The CBM20 domain of the putative glycerophosphocholine phosphodiesterase GPCPD1 homolog 1 from Caenorhabditis elegans poses a problem of mixed chemistry. Its strands expose aliphatic and aromatic side chains beside charged ones, and polar loops border them, so a binder must cover nonpolar surface without stripping polar groups of partners. The binder here is a 121-residue nanobody, numbered sequentially rather than by an antibody scheme. All structures and binding effects described are computed, not measured.

Target sequence: MDQDYKAHFKVFCSEVREWEKIHVVGSLPVLGEWNPRKSFPLTKSTDEENTFHAIVSVPSSIKEFNFRYIRVMYLDPSENNTSEPIMVLSKWETFNNARTCLIGVESQDGVARKNITDQFGS

Starting nanobody: EVQLVESGGGVVQPGGSLRLSCAASGFKISGLWAYWYRQAAGIERELIASIEDGDEPAYVKSVKGRFTISRDNSENTMYLQMNSLRAEDTGLYYCATIDLDGTRGIAVDHWGQGTLVTVSS

Predicted starting complex, target first:
């Protein structure tokens, strides 16, 4: 059965600045294949303070993927000719190995889920 | 041994210029993501400029038009040209590089020890 798996990311970060956003970057194409400019944005929770979420569809053929949370900001790249901001890294998780998600399959109800709950930097 | 070493800091009057250097040894900066950060007294270290492989340099608003980040891969060194300096630019300036290894997901960062810039009349 070729069902997509839903990875539910939830990360806590009280240090995020109002000009920053939290993204996830990782091994999968949807996570940018480690290019921060192609990372997946998280959305701030309305229900929980300092909490950020994303739901990412992962093909069922993927058994494992790796990721990191990053804080990004948008900077101006040019003086006068180009006005579009560039996303750059502001802060990143510094531990040696990326986080690993091993995809489990719930065989009922048609949609497999993986809940990922983390604290930024730990 | 792997290290980044900043130099070029000093005391300068408002409106003056300084050129900071960040020399890498033990690894190549070519292809890496490179940054300058600034830390004023009592404040967290903040990103001020970036230069990423294949991309245009980018800056925070407070330094755009006054500062220019660049690198010379043949000298394995990156630079920060600072013009029109203001008292608020006073602080400890750090260079940093990061390599996000796309095959293993390993983040390797390097930081210098910092070079002090003081802008005072």
């Amino acid at each position: 059965m070729d069902q997509d798996y839903k990875a539910h990311f939830k990360v806590f970060c009280s240090e995020v600045r109002e000009w920053e956003k939290i993204h996830v970057v990782g091994s999968l194409p949807v996570l940018g294949e480690w290019n921060p400019r192609k990372s997946f944005p998280l959305t701030k929770s309305t229900d929980e303070e300092n909490t950020f979420h994303a739901i990412v569809s992962v093909p069922s053929s993927i058994k494992e993927f790796n990721f990191r949370y990053i804080r990004v900001m948008y900077l101006d790249p040019s003086e006068n000719n180009t006005s579009e901001p560039i996303m750059v890294l502001s802060k990143w998780e510094t531990f040696n190995n990326a986080r690993t998600c091993l995809i489990g399959v719930e065989s009922q109800d048609g949609v497999a889920r993986k809940n990922i709950t983390d604290q930024f930097g730990s | 041994e792997v290290q980044l070493v900043e130099s070029g800091g000093g005391v300068v009057q408002p409106g003056g210029s300084l050129r900071l250097s960040c020399a890498a040894s033990g690894f190549k900066i070519s292809g890496l993501w490179a940054y300058w950060y600034r830390q004023a007294a009592g404040i967290e270290r903040e990103l001020i400029a970036s230069i990423e492989d294949g991309d245009e340099p980018a800056y925070v608003k407070s330094v755009k038009g006054r500062f220019t980040i660049s690198r010379d891969n043949s000298e394995n060194t990156m630079y920060l040209q600072m013009n029109s300096l203001r008292a608020e630019d006073t602080g400890l300036y750090y260079c940093a590089t990061i390599d996000l290894d796309g095959t293993r997901g390993i983040a390797v960062d390097h930081w210098g020890q910092g070079t002090l810039v003081t802008v005072s009349s």

In the starting model, binder E52 and D55 in CDR2 pair with target R37, while binder Y35, I98, D109 and W111 gather around target W92. Each step makes replacements in the running best, and only improvements are carried forward.

Introduced into the starting binder, G105W is a predicted setback for binding. This CDR3 glycine hydrogen-bonds through its backbone to target R68, whereas the tryptophan variant cannot be placed reliably on the target. The indole may lack room where the main chain approaches so closely.

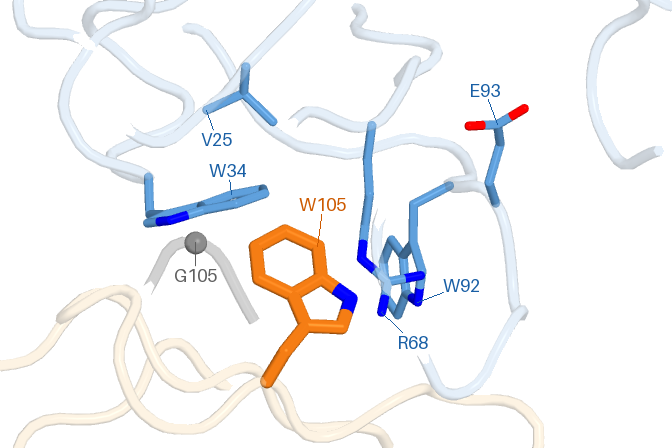
G105W near target W34, R68 and W92, with the old binder overlaid on the new pose, the old residue gray, the new orange and the target blue. These views use one predicted model apiece and draw its polar contacts as dashes; only those that persist from model to model count as bonds in the text.

G102Y, compared with the running best, is predicted to enhance affinity and is kept. Where the CDR3 glycine only grazes target W34, tyrosine rests against W34 and N35, plausibly covering loop surface that glycine cannot reach. Elsewhere, binder Y35 gains a hydrogen bond to the backbone of target L89, although binder I98 and D109 lose their packing against target W92.

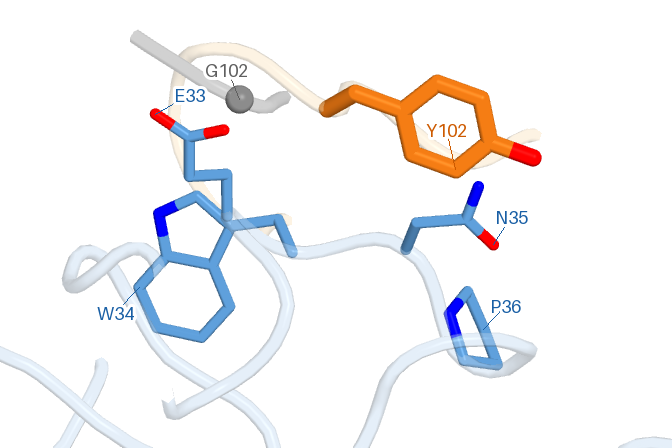
G102Y beside target E33, W34, N35 and P36.

For G105L, predicted affinity falls far below that of the running best. The backbone hydrogen bond to target R68 again gives way to an uncertain binding mode. With both an aromatic and an aliphatic replacement disfavored, the loop probably needs glycine's small size or conformational freedom.

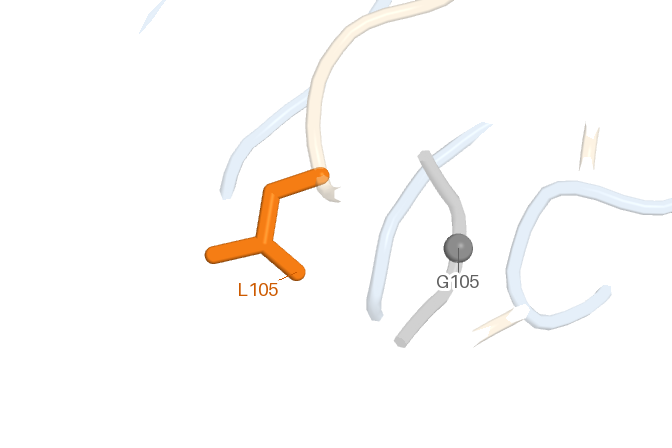
G105L, with the old binder overlaid on the new pose and no target residue near enough to draw.

Under A107G/D109E, the interface is expected to become slightly stronger, and both CDR3 replacements are retained. Binder residue 107 gives up most of its contact with target W92, while residue 109, lacking a steady partner in the running best, now forms a salt bridge with target K91. Glutamate's extra methylene may supply the reach, but neither replacement is tested alone.

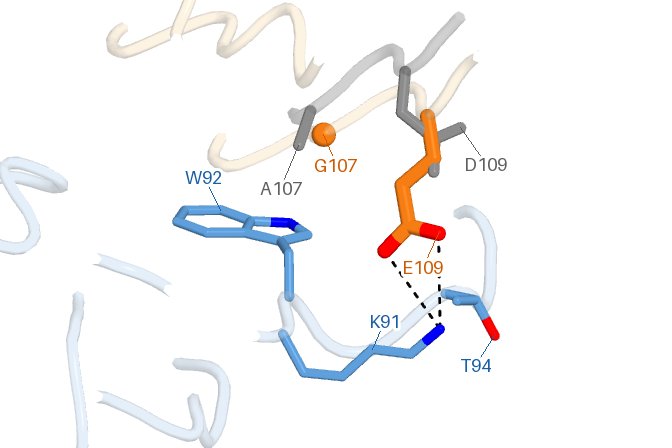
A107G/D109E with target K91, W92 and T94.

In this binder, D101S is a large predicted setback. The CDR3 aspartate has no persistent target contact, yet the serine variant finds no dependable placement. Contacts do not explain the loss; a role in shaping the loop is one possibility.

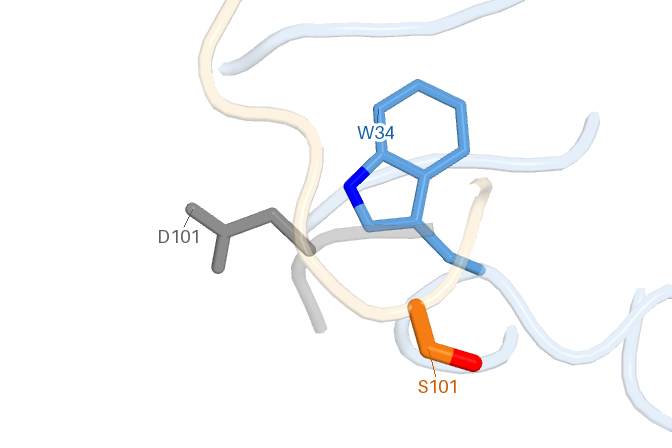
D101S near target W34, with the old binder overlaid on the new pose.

L32V/G54L/Y102G/I106L, relative to the running best, is predicted to reduce affinity and is set aside. Binder positions 32 and 54 have no stable target contact before or after, and L106 settles against target N96. Removing the tyrosine leaves binder residue 102 merely brushing target E33 and W34, a plausible cost, although the four replacements cannot be separated here.

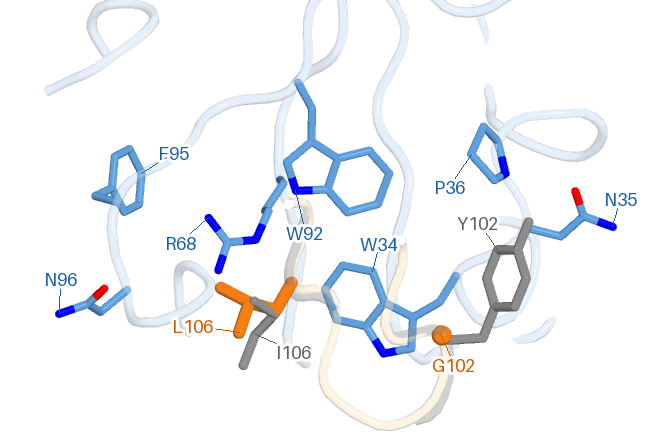
Y102G and I106L amid target W34, N35, R68, W92 and N96.

With Y102G/I106L alone, computed affinity is also diminished. Binder G102 makes a backbone hydrogen bond to target W34 and binder L106 again meets target N96, but these apparently do not repay the loss of the ring against target W34 and N35. That reading agrees with the earlier gain from G102Y, and the tyrosine stays.

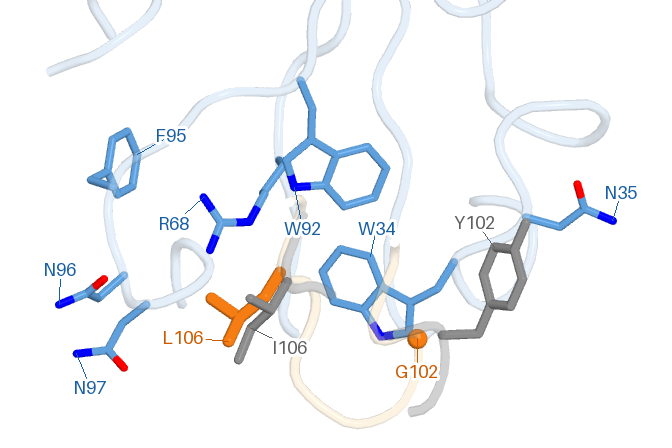
Y102G/I106L with target W34, N35, W92 and N96.

Under E52S/D101N/T103R/I106L, the modelled interface becomes neither appreciably stronger nor weaker, leaving the running best unchanged. At target R37, binder S52 offers a hydrogen bond in place of a salt bridge, and binder D53 takes over ion pairing from D55. Binder R103 and L106 remain peripheral, and N101 has no steady contact. Asparagine, close to aspartate in shape, seems tolerated at 101, at least in this combination.

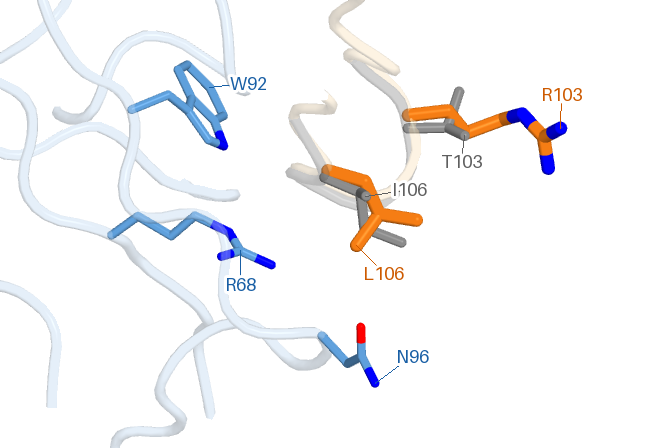
T103R and I106L, shown with target R68, W92 and N96.

Introduced into the same binder, E52S/G54L/T103R/I106L is a predicted improvement and becomes the running best. CDR2 now surrounds target R37: binder S52 hydrogen-bonds to it, D53 and E56 form salt bridges, and L54 lies against it. Such an arrangement suits arginine, whose charged tip sits on a hydrocarbon stem. The two CDR3 replacements still make only glancing contact.

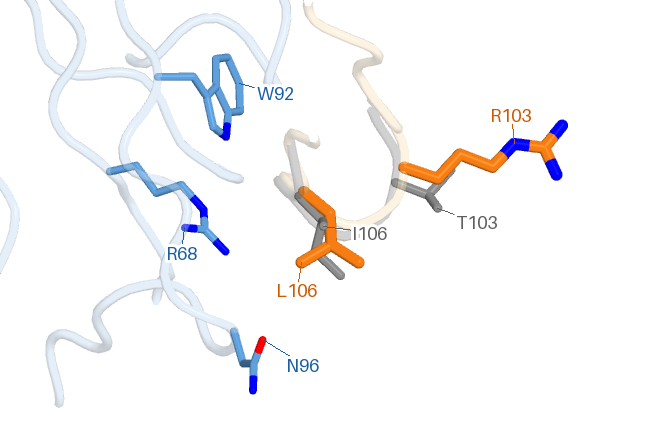
The T103R and I106L replacements, with target R68, W92 and N96 in view.

L54G, compared with this running best, is predicted to lower affinity, so leucine is retained. Glycine scarcely reaches target R37, and binder E56 loses its salt bridge to that residue. This single reversal isolates a contribution from L54, which may both cover the arginine and help position the neighboring acid.

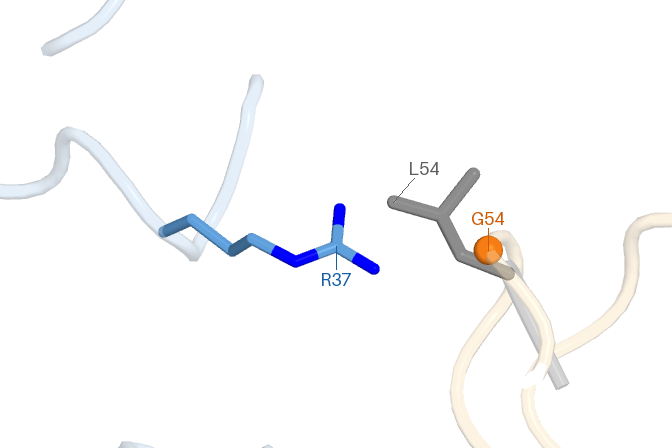
L54G next to target R37.

For Y102R, predicted affinity stays about level with the running best, which keeps its tyrosine. Tyrosine here contacts target W34 and P36, and arginine lies along W34 and N35. Given the results with glycine, the position seems to need a side chain large enough to reach this loop, though not necessarily an aromatic one.

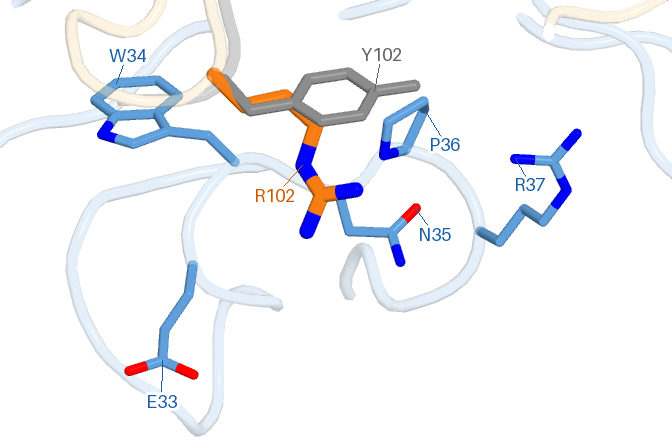
Y102R alongside target residues E33 to R37.

Under G107L, the interface is expected to become far weaker, and the replacement is dropped. Glycine only skims target W92 and T94, whereas leucine presses against R68 and W92. Meanwhile, binder E44 loses its salt bridge to target R17, and binder L47 and L100 leave target M73 and L89, respectively. The added bulk probably shifts the whole nanobody, at a cost exceeding any local gain.

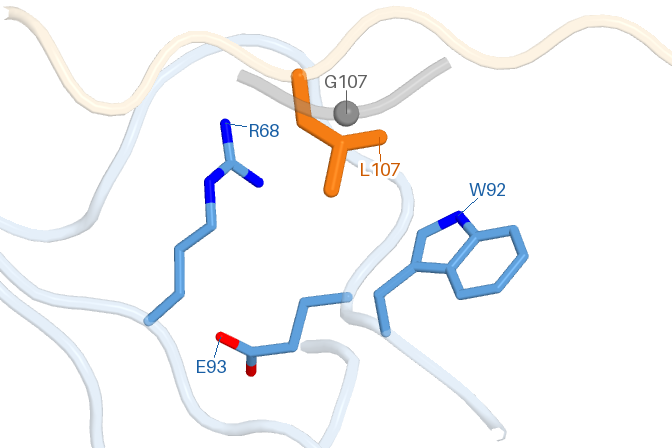
G107L with target R68, W92 and E93.

Introduced on its own, L32V is a slight predicted improvement and is carried forward. Neither side chain at this CDR1 position steadily touches the target, and binder E109 loses some packing against target K91 and T94. The contacts therefore do not account for the gain.

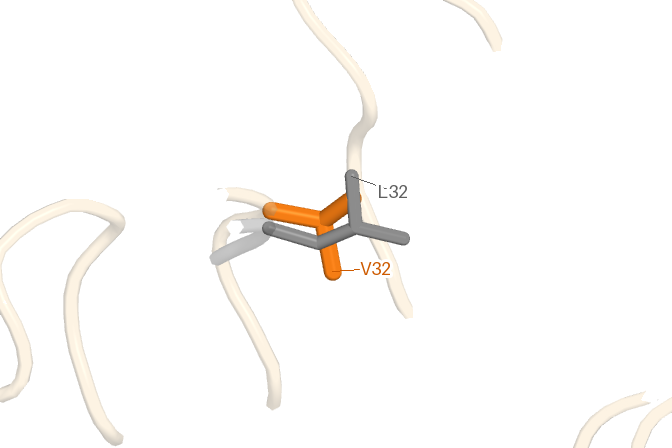
L32V, with no target residue close enough to show.

D53E/A58F/Y59H/L106Y, set against the running best, is predicted to reduce affinity greatly and is not kept. Binder E53 preserves the salt bridge to target R37, and binder Y106 reaches target N96. However, binder F58 exchanges target I86 for N80, and binder H59 loses both the main-chain hydrogen bond with target D76 and the contacts with P77 and S78. Binder L54 also leaves target R37. Displacement of CDR2 is a likely cause, though no single replacement can be blamed.

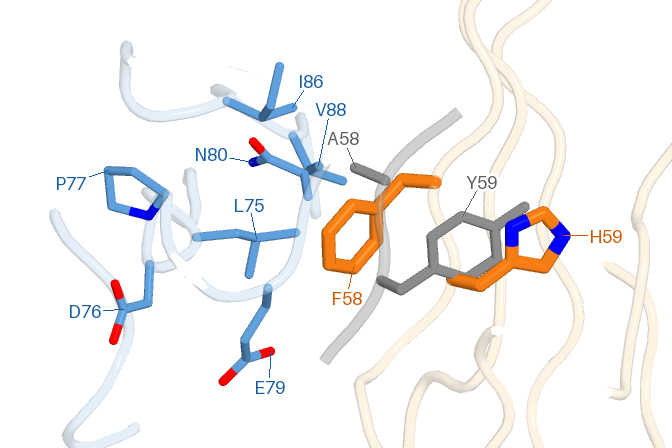
A58F and Y59H among target L75, D76, P77, E79, N80 and I86.

The overall best design is the one reached with L32V. It carries L32V/E52S/G54L/G102Y/T103R/I106L/A107G/D109E, is predicted to bind far better than the start, and has a confidently modelled interface.

Final nanobody: EVQLVESGGGVVQPGGSLRLSCAASGFKISGVWAYWYRQAAGIERELIASISDLDEPAYVKSVKGRFTISRDNSENTMYLQMNSLRAEDTGLYYCATIDLDYRRGLGVEHWGQGTLVTVSS

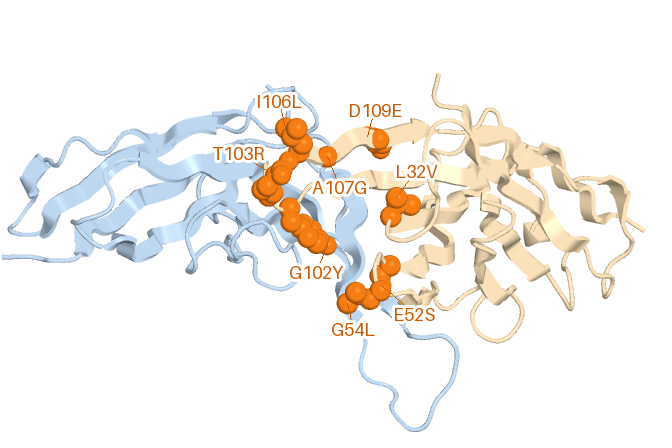
The final complex, with the target pale blue, the binder pale orange and side chains that differ from the start as orange spheres.

The predictions favor a binder that meets target R37 with both polar and nonpolar groups: acids at 53 and 56, a hydrogen-bonding residue at 52 and leucine at 54. They also favor a large side chain at 102, tyrosine or arginine, against the target's W34 to P36 loop. Binder W33, Y35, I98 and L100 supply hydrophobic cover around target L89, while a small A58 and aromatic Y59 follow target L75 to S78. Binder E44, K64 and E109 provide complementary charges for target R17, D76 and K91, respectively, though their individual worth is untested.

The changes to avoid are bulky residues at binder positions 105 and 107, near target R68 and W92, glycine at 54 or 102, serine at 101, and the combined replacement of 53, 58, 59 and 106 tried here. In these models, side-chain bulk is rewarded along the target's W34 to R37 loop and penalized where the CDR3 backbone runs close to its strands.